Antibody substitutions against a bacterial HTH merR-type domain-containing protein

Target sequence: MMADGTLITIREIVKRHNVTSFTVNHYTDIGLLNVVSKKKNVRLYDASEVKERLKRIVELKDQGYPLRLIRMELLKG

Starting antibody Fv: VH: EVQLVESGGGLVQPGRSLTLSCGASGFDVSDYAMHWVRQAPGKGLEWVSGISRLGNFKGYADSVKGRFIISRDNAKNSLYLHMRSLTAEDTALYYCAKNLYEGKGFGGGLAYWGQGTLVTVSS VL: QSVLTQPPSVSAAPGQKVAISCSGSTSNIGHDSVSWYQQFPGTAPKLLLYDNNKRPSGIPDRFSGSKSGTSATLGITGLQTGDEAVYFCSTYDDWEGIQLFGGGTKLTVL

A model of the two together, with the target as the first chain:
């Protein structure tokens, strides 16, 4: 997935995808979501990558995979 | 009414194998992750193993890794635990348990439990 | 080594209240929801609370739960002699894909 140039904050991720900021930070810490840049210590993410990754995470969690294996799967490409 | 009925327990010698079964009714096993939890006499609960609804992920406690294999047969609405190389530390009442949430992996809790089947490992 | 820690026992008189603690870590309770189970002698455990503080149908509201940081608490008010049981906390470790139980807390109502 290539970055599309639209950068969003955690606040926007929470609102758009109905997730908690706790979840976004957790996924960032373990490498499931990537910080593209920072603006005065505010983390910025690529909007389309976040959408794609969150969708894939939900799909794989529904199949029963733990986050460690989900991360391995998502980083294979 | 959800029911889980475990069977296959009994007295076995150390080093032997045993297969436990869990028959489910009142729900489709194929929609849920399923679990085995054991309780040694007078002790607390120890999670043993879990299997995702499609069987594509199986988790095991460190104490049983390499010796126990969880499996499911969704067509028979059943769950299994194949136990090899049994030791006295495996003596316990073994419960079958159903995950709370359909299709959300393993989170949320263990909503329904069977009555358990007793495994005693002794010479 | 992930272990959830509970006090081995608590006691209180009928009508009183108790709190039963469950201590974990950032890798389990810190990120995952807590469930609680009630077990009477000779019976299977029964789901008492899920998603930290939600009650299944049939569980009275005098049973409550909370989570803060890496710890969870089961609260029981208006204690009855029928509440004498062992109480277990549990959480899922979503990184490793394993379920964790606390050691259990025996509640005595005297």
């Amino acid at each position: 997935m290539m970055a599309d140039g639209t950068l969003i904050t955690i606040r926007e991720i929470v609102k758009r995808h109905n997730v908690t900021s706790f979840t976004v930070n957790h996924y960032t810490d373990i490498g499931l979501l990537n910080v593209v840049s920072k603006k005065k210590n505010v983390r910025l993410y690529d909007a389309s990558e976040v959408k794609e990754r969150l969708k894939r995470i939900v799909e794989l969690k529904d199949q029963g995979y733990p986050l460690r294996l989900i991360r391995m799967e998502l980083l294979k490409g | 009414e959800v029911q889980l009925v475990e069977s296959g327990g009994g007295l076995v010698q150390p080093g032997r194998s045993l297969t436990l079964s869990c028959g489910a009714s009142g729900f489709d096993v194929s929609d849920y992750a399923m679990h085995w939890v054991r309780q040694a006499p007078g002790k607390g609960l120890e999670w043993v193993s879990g299997i995702s609804r499609l069987g594509n992920f199986k988790g095991y406690a460190d104490s049983v890794k390499g010796r126990f294999i969880i499996s499911r047969d969704n067509a028979k609405n059943s769950l299994y635990l194949h136990m090899r190389s049994l030791t006295a530390e495996d003596t316990a009442l073994y419960y079958c348990a159903k995950n709370l949430y359909e299709g959300k992996g393993f989170g949320g809790g263990l909503a329904y439990w069977g009555q358990g089947t007793l495994v005693t490992v002794s010479s | 080594q992930s272990v959830l820690t509970q006090p081995p026992s608590v006691s209180a008189a009928p009508g009183q209240k108790v709190a039963i603690s469950c201590s974990g870590s950032t890798s389990n309770i810190g990120h995952d929801s807590v469930s609680w189970y009630q077990q009477f002698p000779g019976t299977a455990p029964k789901l008492l609370l899920y998603d930290n503080n939600k009650r299944p149908s049939g569980i009275p509201d005098r049973f409550s739960g909370s989570k803060s940081g890496t710890s969870a608490t089961l609260g029981i008010t208006g204690l009855q002699t029928g509440d004498e049981a062992v109480y277990f906390c549990s959480t899922y470790d979503d990184w490793e894909g394993i379920q964790l139980f606390g050691g259990g807390t025996k509640l005595t109502v005297l």

The site centers on a target loop, Gly64 to Pro66, flanked by helical residues Lys61 to Gln63 and Leu67 to Arg71, with His26 and Ile30 nearby. Numbering is sequential along each chain. Antibody residues are marked heavy or light, and all others belong to the target. The structures and each variant's binding changes are computed predictions, not measurements.

1. What happens with heavy serine 52 to leucine (CDR-H2), heavy phenylalanine 106 to isoleucine (CDR-H3) and light tryptophan 95 to tyrosine (CDR-L3)? Result: The variant is a poorer predicted binder than the start. Light Tyr95 keeps tryptophan's packing on Ile30, Leu67 and Arg68 but loses Arg71. Heavy Leu52 now presses on Gly64, heavy Ile106 loses a faint contact there, and heavy Lys65 approaches the like-charged Arg68. No single substitution can be blamed.

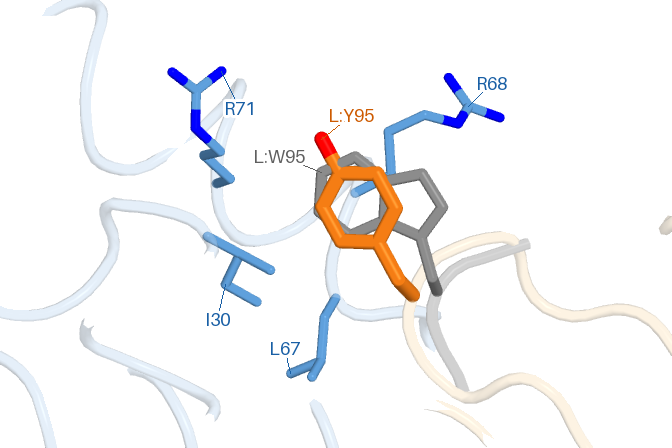
Light tryptophan 95 to tyrosine, with the old side chain gray, the new one orange, and target Ile30, Leu67, Arg68 and Arg71 blue. Each close-up shows one of several predicted models, with close polar atoms joined by dashes; only those that persist from model to model count as bonds in the text.

2. How does light glycine 97 to leucine, in CDR-L3, fare? Result: It is predicted to be severely damaging. The glycine only grazes Pro66, and with leucine no reliable bound arrangement emerges. There may be no room for a side chain here.

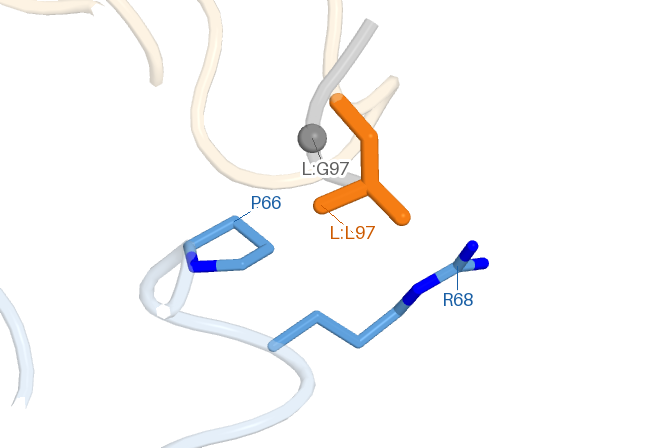
Light glycine 97 to leucine, with Pro66 and Arg68.

3. What follows from light histidine 31 to serine, in CDR-L1? Result: The substitution is predicted to be tolerated, with little change. Histidine packs on Phe22 and His26 and hydrogen-bonds to the latter, whereas serine merely brushes His26. These contacts appear dispensable.

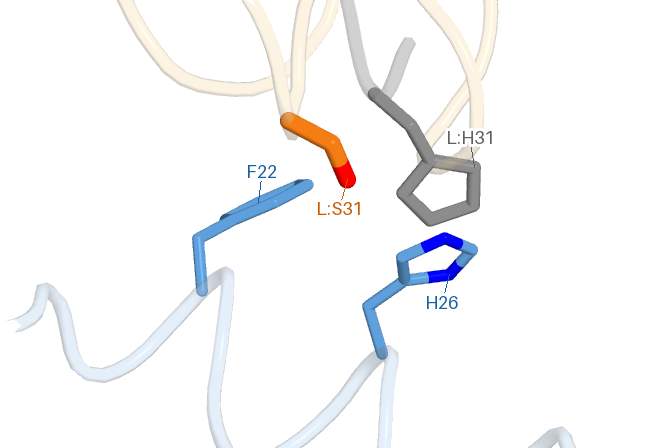
Light histidine 31 to serine, with Phe22 and His26.

4. What does light glycine 30 to methionine do in the same loop? Result: The modelled interface improves, making this the best design so far. Glycine lightly touches Phe22 and methionine has no persistent target contact, so the contacts do not explain the gain.

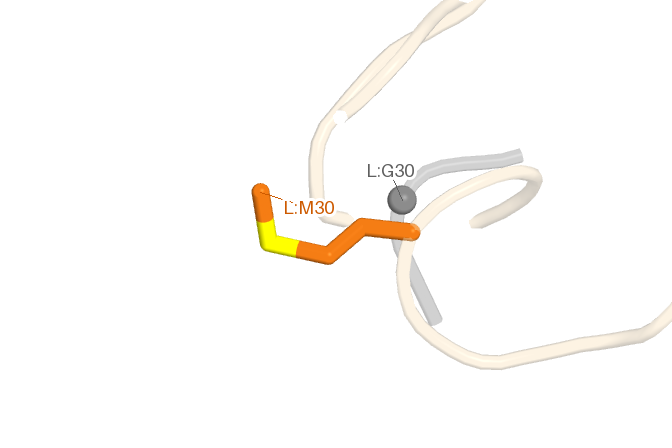
Light glycine 30 to methionine, with no target residue near enough to draw.

5. With light Met30 retained, what comes of heavy phenylalanine 57 to tyrosine (CDR-H2), heavy glycine 103 to tyrosine (CDR-H3) and light glycine 97 to proline? Result: This is expected to be a much weaker binder. Beforehand, heavy Phe57 rests on Gly64, Pro66 and Leu69, heavy Gly103 skims Asp62, and light Gly97 skims Pro66. Afterward, no dependable complex is modelled. Variant 2 makes the proline a suspect, though it is not isolated.

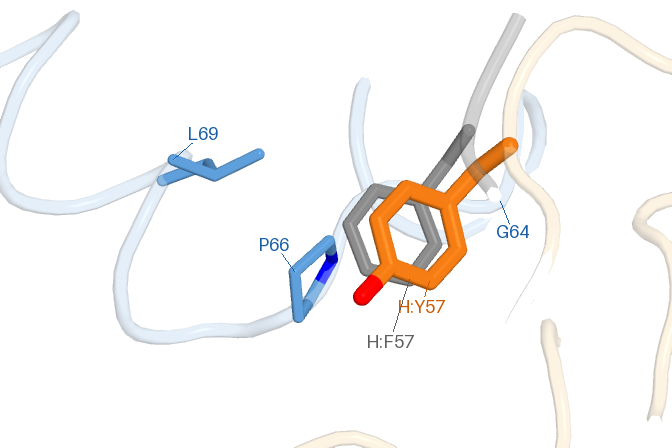
Heavy phenylalanine 57 to tyrosine, with Gly64, Pro66 and Leu69.

6. What is the effect of heavy glycine 103 to lysine? Result: The variant is predicted to bind more tightly and becomes the best design so far. Glycine's faint contact with Asp62 disappears, and lysine makes no lasting one. A positive charge near that acidic residue might help, but the contacts do not establish a cause.

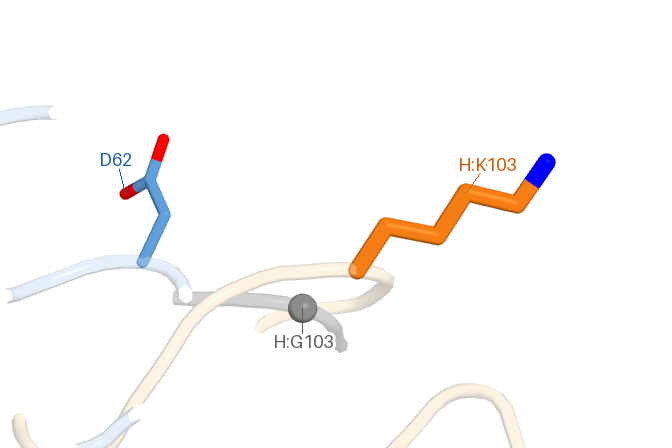
Heavy glycine 103 to lysine, with Asp62.

7. With light Met30 and heavy Lys103 carried forward, how does heavy phenylalanine 57 to tyrosine fare alone? Result: Predicted binding is essentially unchanged, and the substitution is not kept. The ring still covers Gly64, Pro66 and Leu69, though no longer Tyr65. The added hydroxyl seems to be accommodated without benefit.

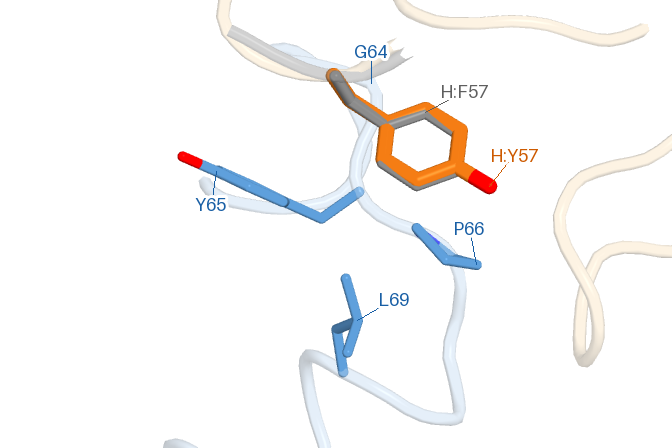
Heavy phenylalanine 57 to tyrosine, with Gly64, Tyr65, Pro66 and Leu69.

8. What about heavy phenylalanine 57 to isoleucine? Result: It is predicted to be tolerated, with no clear gain. The shorter side chain keeps Gly64 and Tyr65 but loses Pro66 and Leu69, while heavy Asn56 loses its hydrogen bonds to Gln63 and Tyr65. Partial nonpolar coverage of the loop apparently suffices.

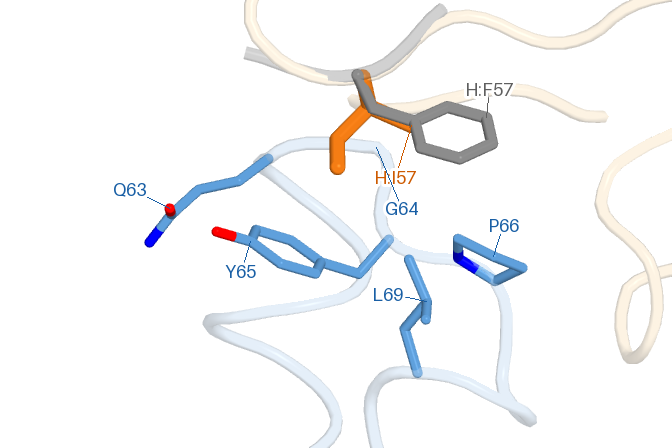
Heavy phenylalanine 57 to isoleucine, with Gln63 to Pro66 and Leu69.

9. How does light glycine 97 to glutamine compare? Result: The modelled interface deteriorates sharply. Where glycine only grazed Pro66, glutamine packs on Tyr65 and Pro66 and hydrogen-bonds to the Gly64 backbone, but heavy Asn56 loses its bond to Tyr65. Since leucine also fares badly, this position probably needs glycine's small size or backbone freedom more than extra contacts.

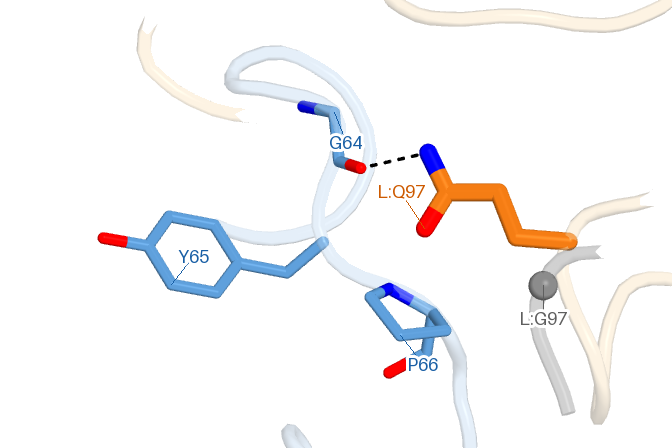
Light glycine 97 to glutamine, with Gly64, Tyr65 and Pro66.

10. What happens with heavy arginine 53 to lysine (CDR-H2), heavy glycine 105 to aspartate (CDR-H3) and light aspartate 94 to lysine (CDR-L3)? Result: The variant is a far poorer predicted binder, with no trustworthy bound structure. In the best design so far, heavy Arg53 brushes Asp62 and heavy Gly105 bonds to its backbone. Light Asp94 forms a salt bridge with Lys61, and packs and backbone-bonds with Leu67. Placing like charges near Asp62 and Lys61 could cause repulsion, but the effects cannot be separated.

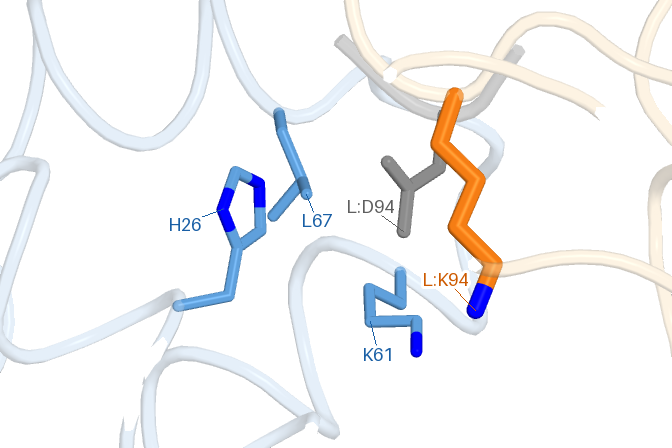
Light aspartate 94 to lysine, with His26, Lys61 and Leu67.

11. What does heavy serine 52 to isoleucine do? Result: It is predicted to bind much more weakly. Serine sits lightly against Gln63 and Gly64, whereas isoleucine packs on Gly64 and heavy Phe106 loses its packing there. The branched side chain probably crowds the target loop.

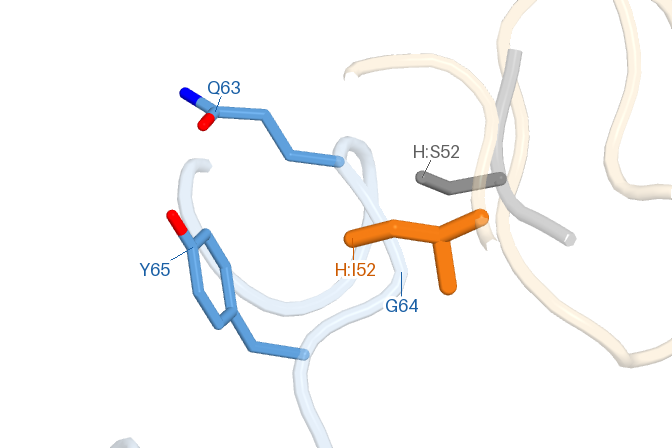
Heavy serine 52 to isoleucine, with Gln63, Gly64 and Tyr65.

12. How does heavy asparagine 56 to aspartate, in CDR-H2, fare? Result: The modelled interface holds about level. Aspartate still packs on and hydrogen-bonds to Tyr65. Lacking asparagine's amide donor, it loses the bond to the Gln63 backbone, at no evident cost.

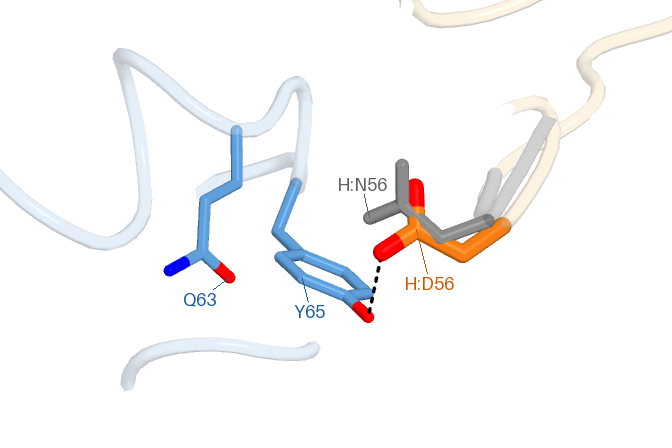
Heavy asparagine 56 to aspartate, with Gln63 and Tyr65.

13. And heavy asparagine 56 to alanine? Result: This is expected to be a comparable binder. Both hydrogen bonds vanish, but packing on Tyr65 remains, and heavy Ser52 picks up a bond to the Gln63 backbone. Polarity at heavy 56 seems optional.

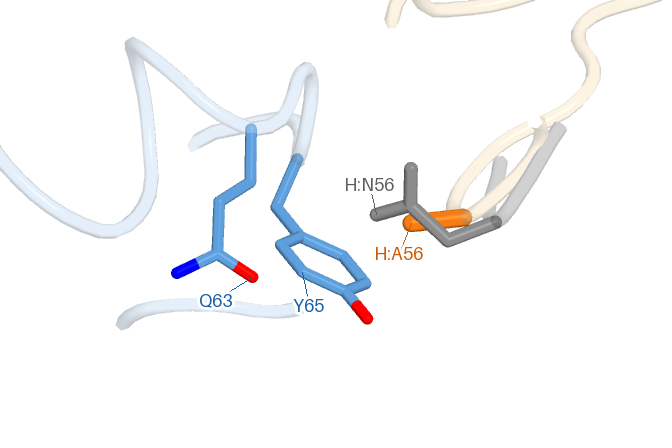
Heavy asparagine 56 to alanine, with Gln63 and Tyr65.

14. What follows from heavy serine 52 to alanine? Result: The substitution is predicted to be neutral. Alanine touches Gln63 and Gly64 as lightly as serine does. Set beside isoleucine, this suggests that small size matters more than the hydroxyl.

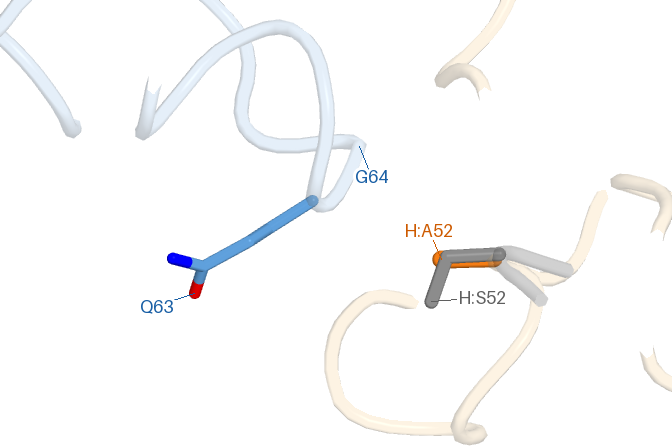
Heavy serine 52 to alanine, with Gln63 and Gly64.

15. What comes of combining heavy asparagine 56 to methionine, light histidine 31 to serine and light tryptophan 95 to alanine? Result: The combination is predicted to be highly damaging. Light Ala95 gives up tryptophan's packing on Ile30, Leu67, Arg68 and Arg71 and its backbone bond, keeping only a trace of contact with Arg68. Heavy Met56 loses the hydrogen bonds and packing of asparagine, and light Ser31 no longer packs on His26. Light Asp94 gains a bond to the Leu67 backbone. Losing the large ring is the likeliest cause, as the other two positions have tolerated changes, but this remains an inference.

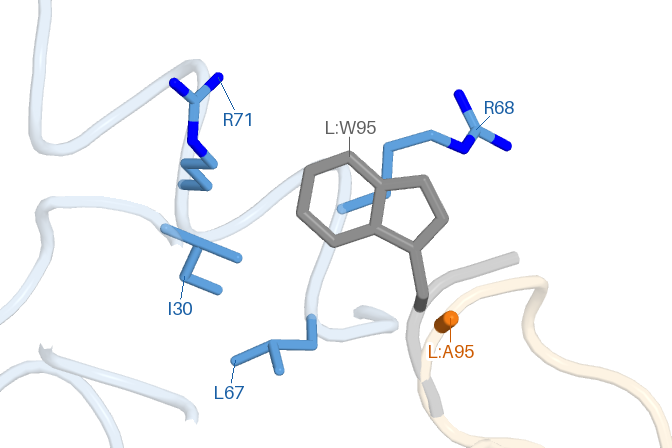
Light tryptophan 95 to alanine, with Ile30, Leu67, Arg68 and Arg71.

16. What is the effect of light aspartate 94 to leucine? Result: Predicted binding stays about the same. Leucine trades the Lys61 salt bridge for packing on that residue and keeps both the packing and the backbone bond with Leu67. Light His31 also gains packing on Phe22. The negative charge appears unnecessary.

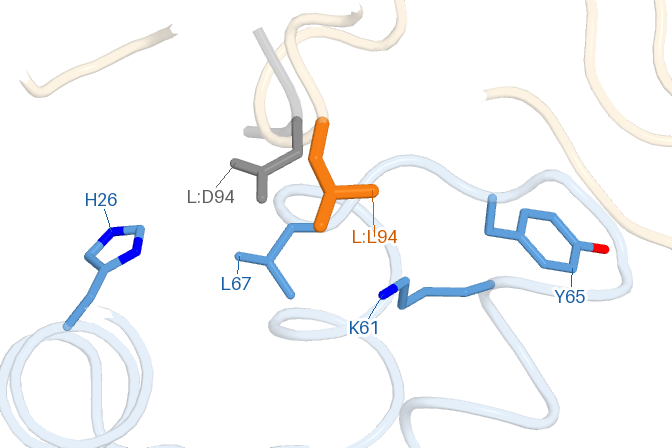
Light aspartate 94 to leucine, with His26, Lys61, Tyr65 and Leu67.

17. What happens with heavy serine 52 to glycine, heavy phenylalanine 57 to tyrosine and heavy leucine 110 to isoleucine (CDR-H3)? Result: The variant is a better predicted binder, and all three substitutions are kept. Heavy Gly52 still grazes Gln63 and Gly64, heavy Tyr57 covers Gly64 to Pro66 and Leu69 as phenylalanine did, and neither residue at heavy 110 steadily meets the target. Heavy Arg53 gains packing and a salt bridge with Asp62, and heavy Leu54 packs on Gln63. Hydrogen bonds from heavy Asn56 and heavy Gly105 to the Gln63 and Asp62 backbones, respectively, are lost. CDR-H2 may settle differently, but no one substitution earns the credit.

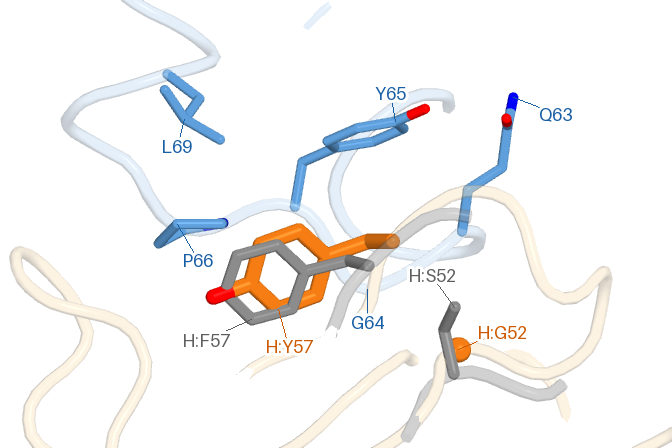
Heavy phenylalanine 57 to tyrosine and heavy serine 52 to glycine, with Gln63 to Pro66 and Leu69.

Variant 17 is the best overall, carrying light Met30 and heavy Gly52, Tyr57, Lys103 and Ile110. Its interface is confidently modelled, and it is predicted to bind far more tightly than the start.

Final sequence: VH: EVQLVESGGGLVQPGRSLTLSCGASGFDVSDYAMHWVRQAPGKGLEWVSGIGRLGNYKGYADSVKGRFIISRDNAKNSLYLHMRSLTAEDTALYYCAKNLYEKKGFGGGIAYWGQGTLVTVSS VL: QSVLTQPPSVSAAPGQKVAISCSGSTSNIMHDSVSWYQQFPGTAPKLLLYDNNKRPSGIPDRFSGSKSGTSATLGITGLQTGDEAVYFCSTYDDWEGIQLFGGGTKLTVL

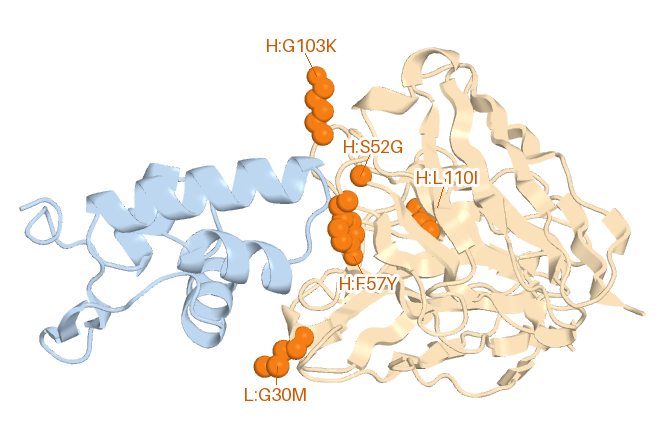
The final complex, with the target pale blue, the antibody pale orange and the changed side chains as orange spheres.

What does this target want from a binder? The predictions favor a large aromatic at light 95 against Ile30, Leu67, Arg68 and Arg71, although tryptophan is only ever replaced alongside other substitutions. Backbone bonds from light 94 and 95 hold Leu67 and Arg68, and an aromatic or isoleucine at heavy 57 covers the target loop. Salt bridges from heavy Arg53 to Asp62 and light Glu96 to Arg68 flank these contacts, though neither is tested alone.

The predictions also favor glycine at light 97, a small residue at heavy 52, and light Met30 and heavy Lys103, which help without steady target contacts. Light 31, light 94 and heavy 56 allow some variety. They disfavor bulk at light 97 or heavy 52, even when it adds contacts, and, less certainly, like charges facing Lys61 and Asp62.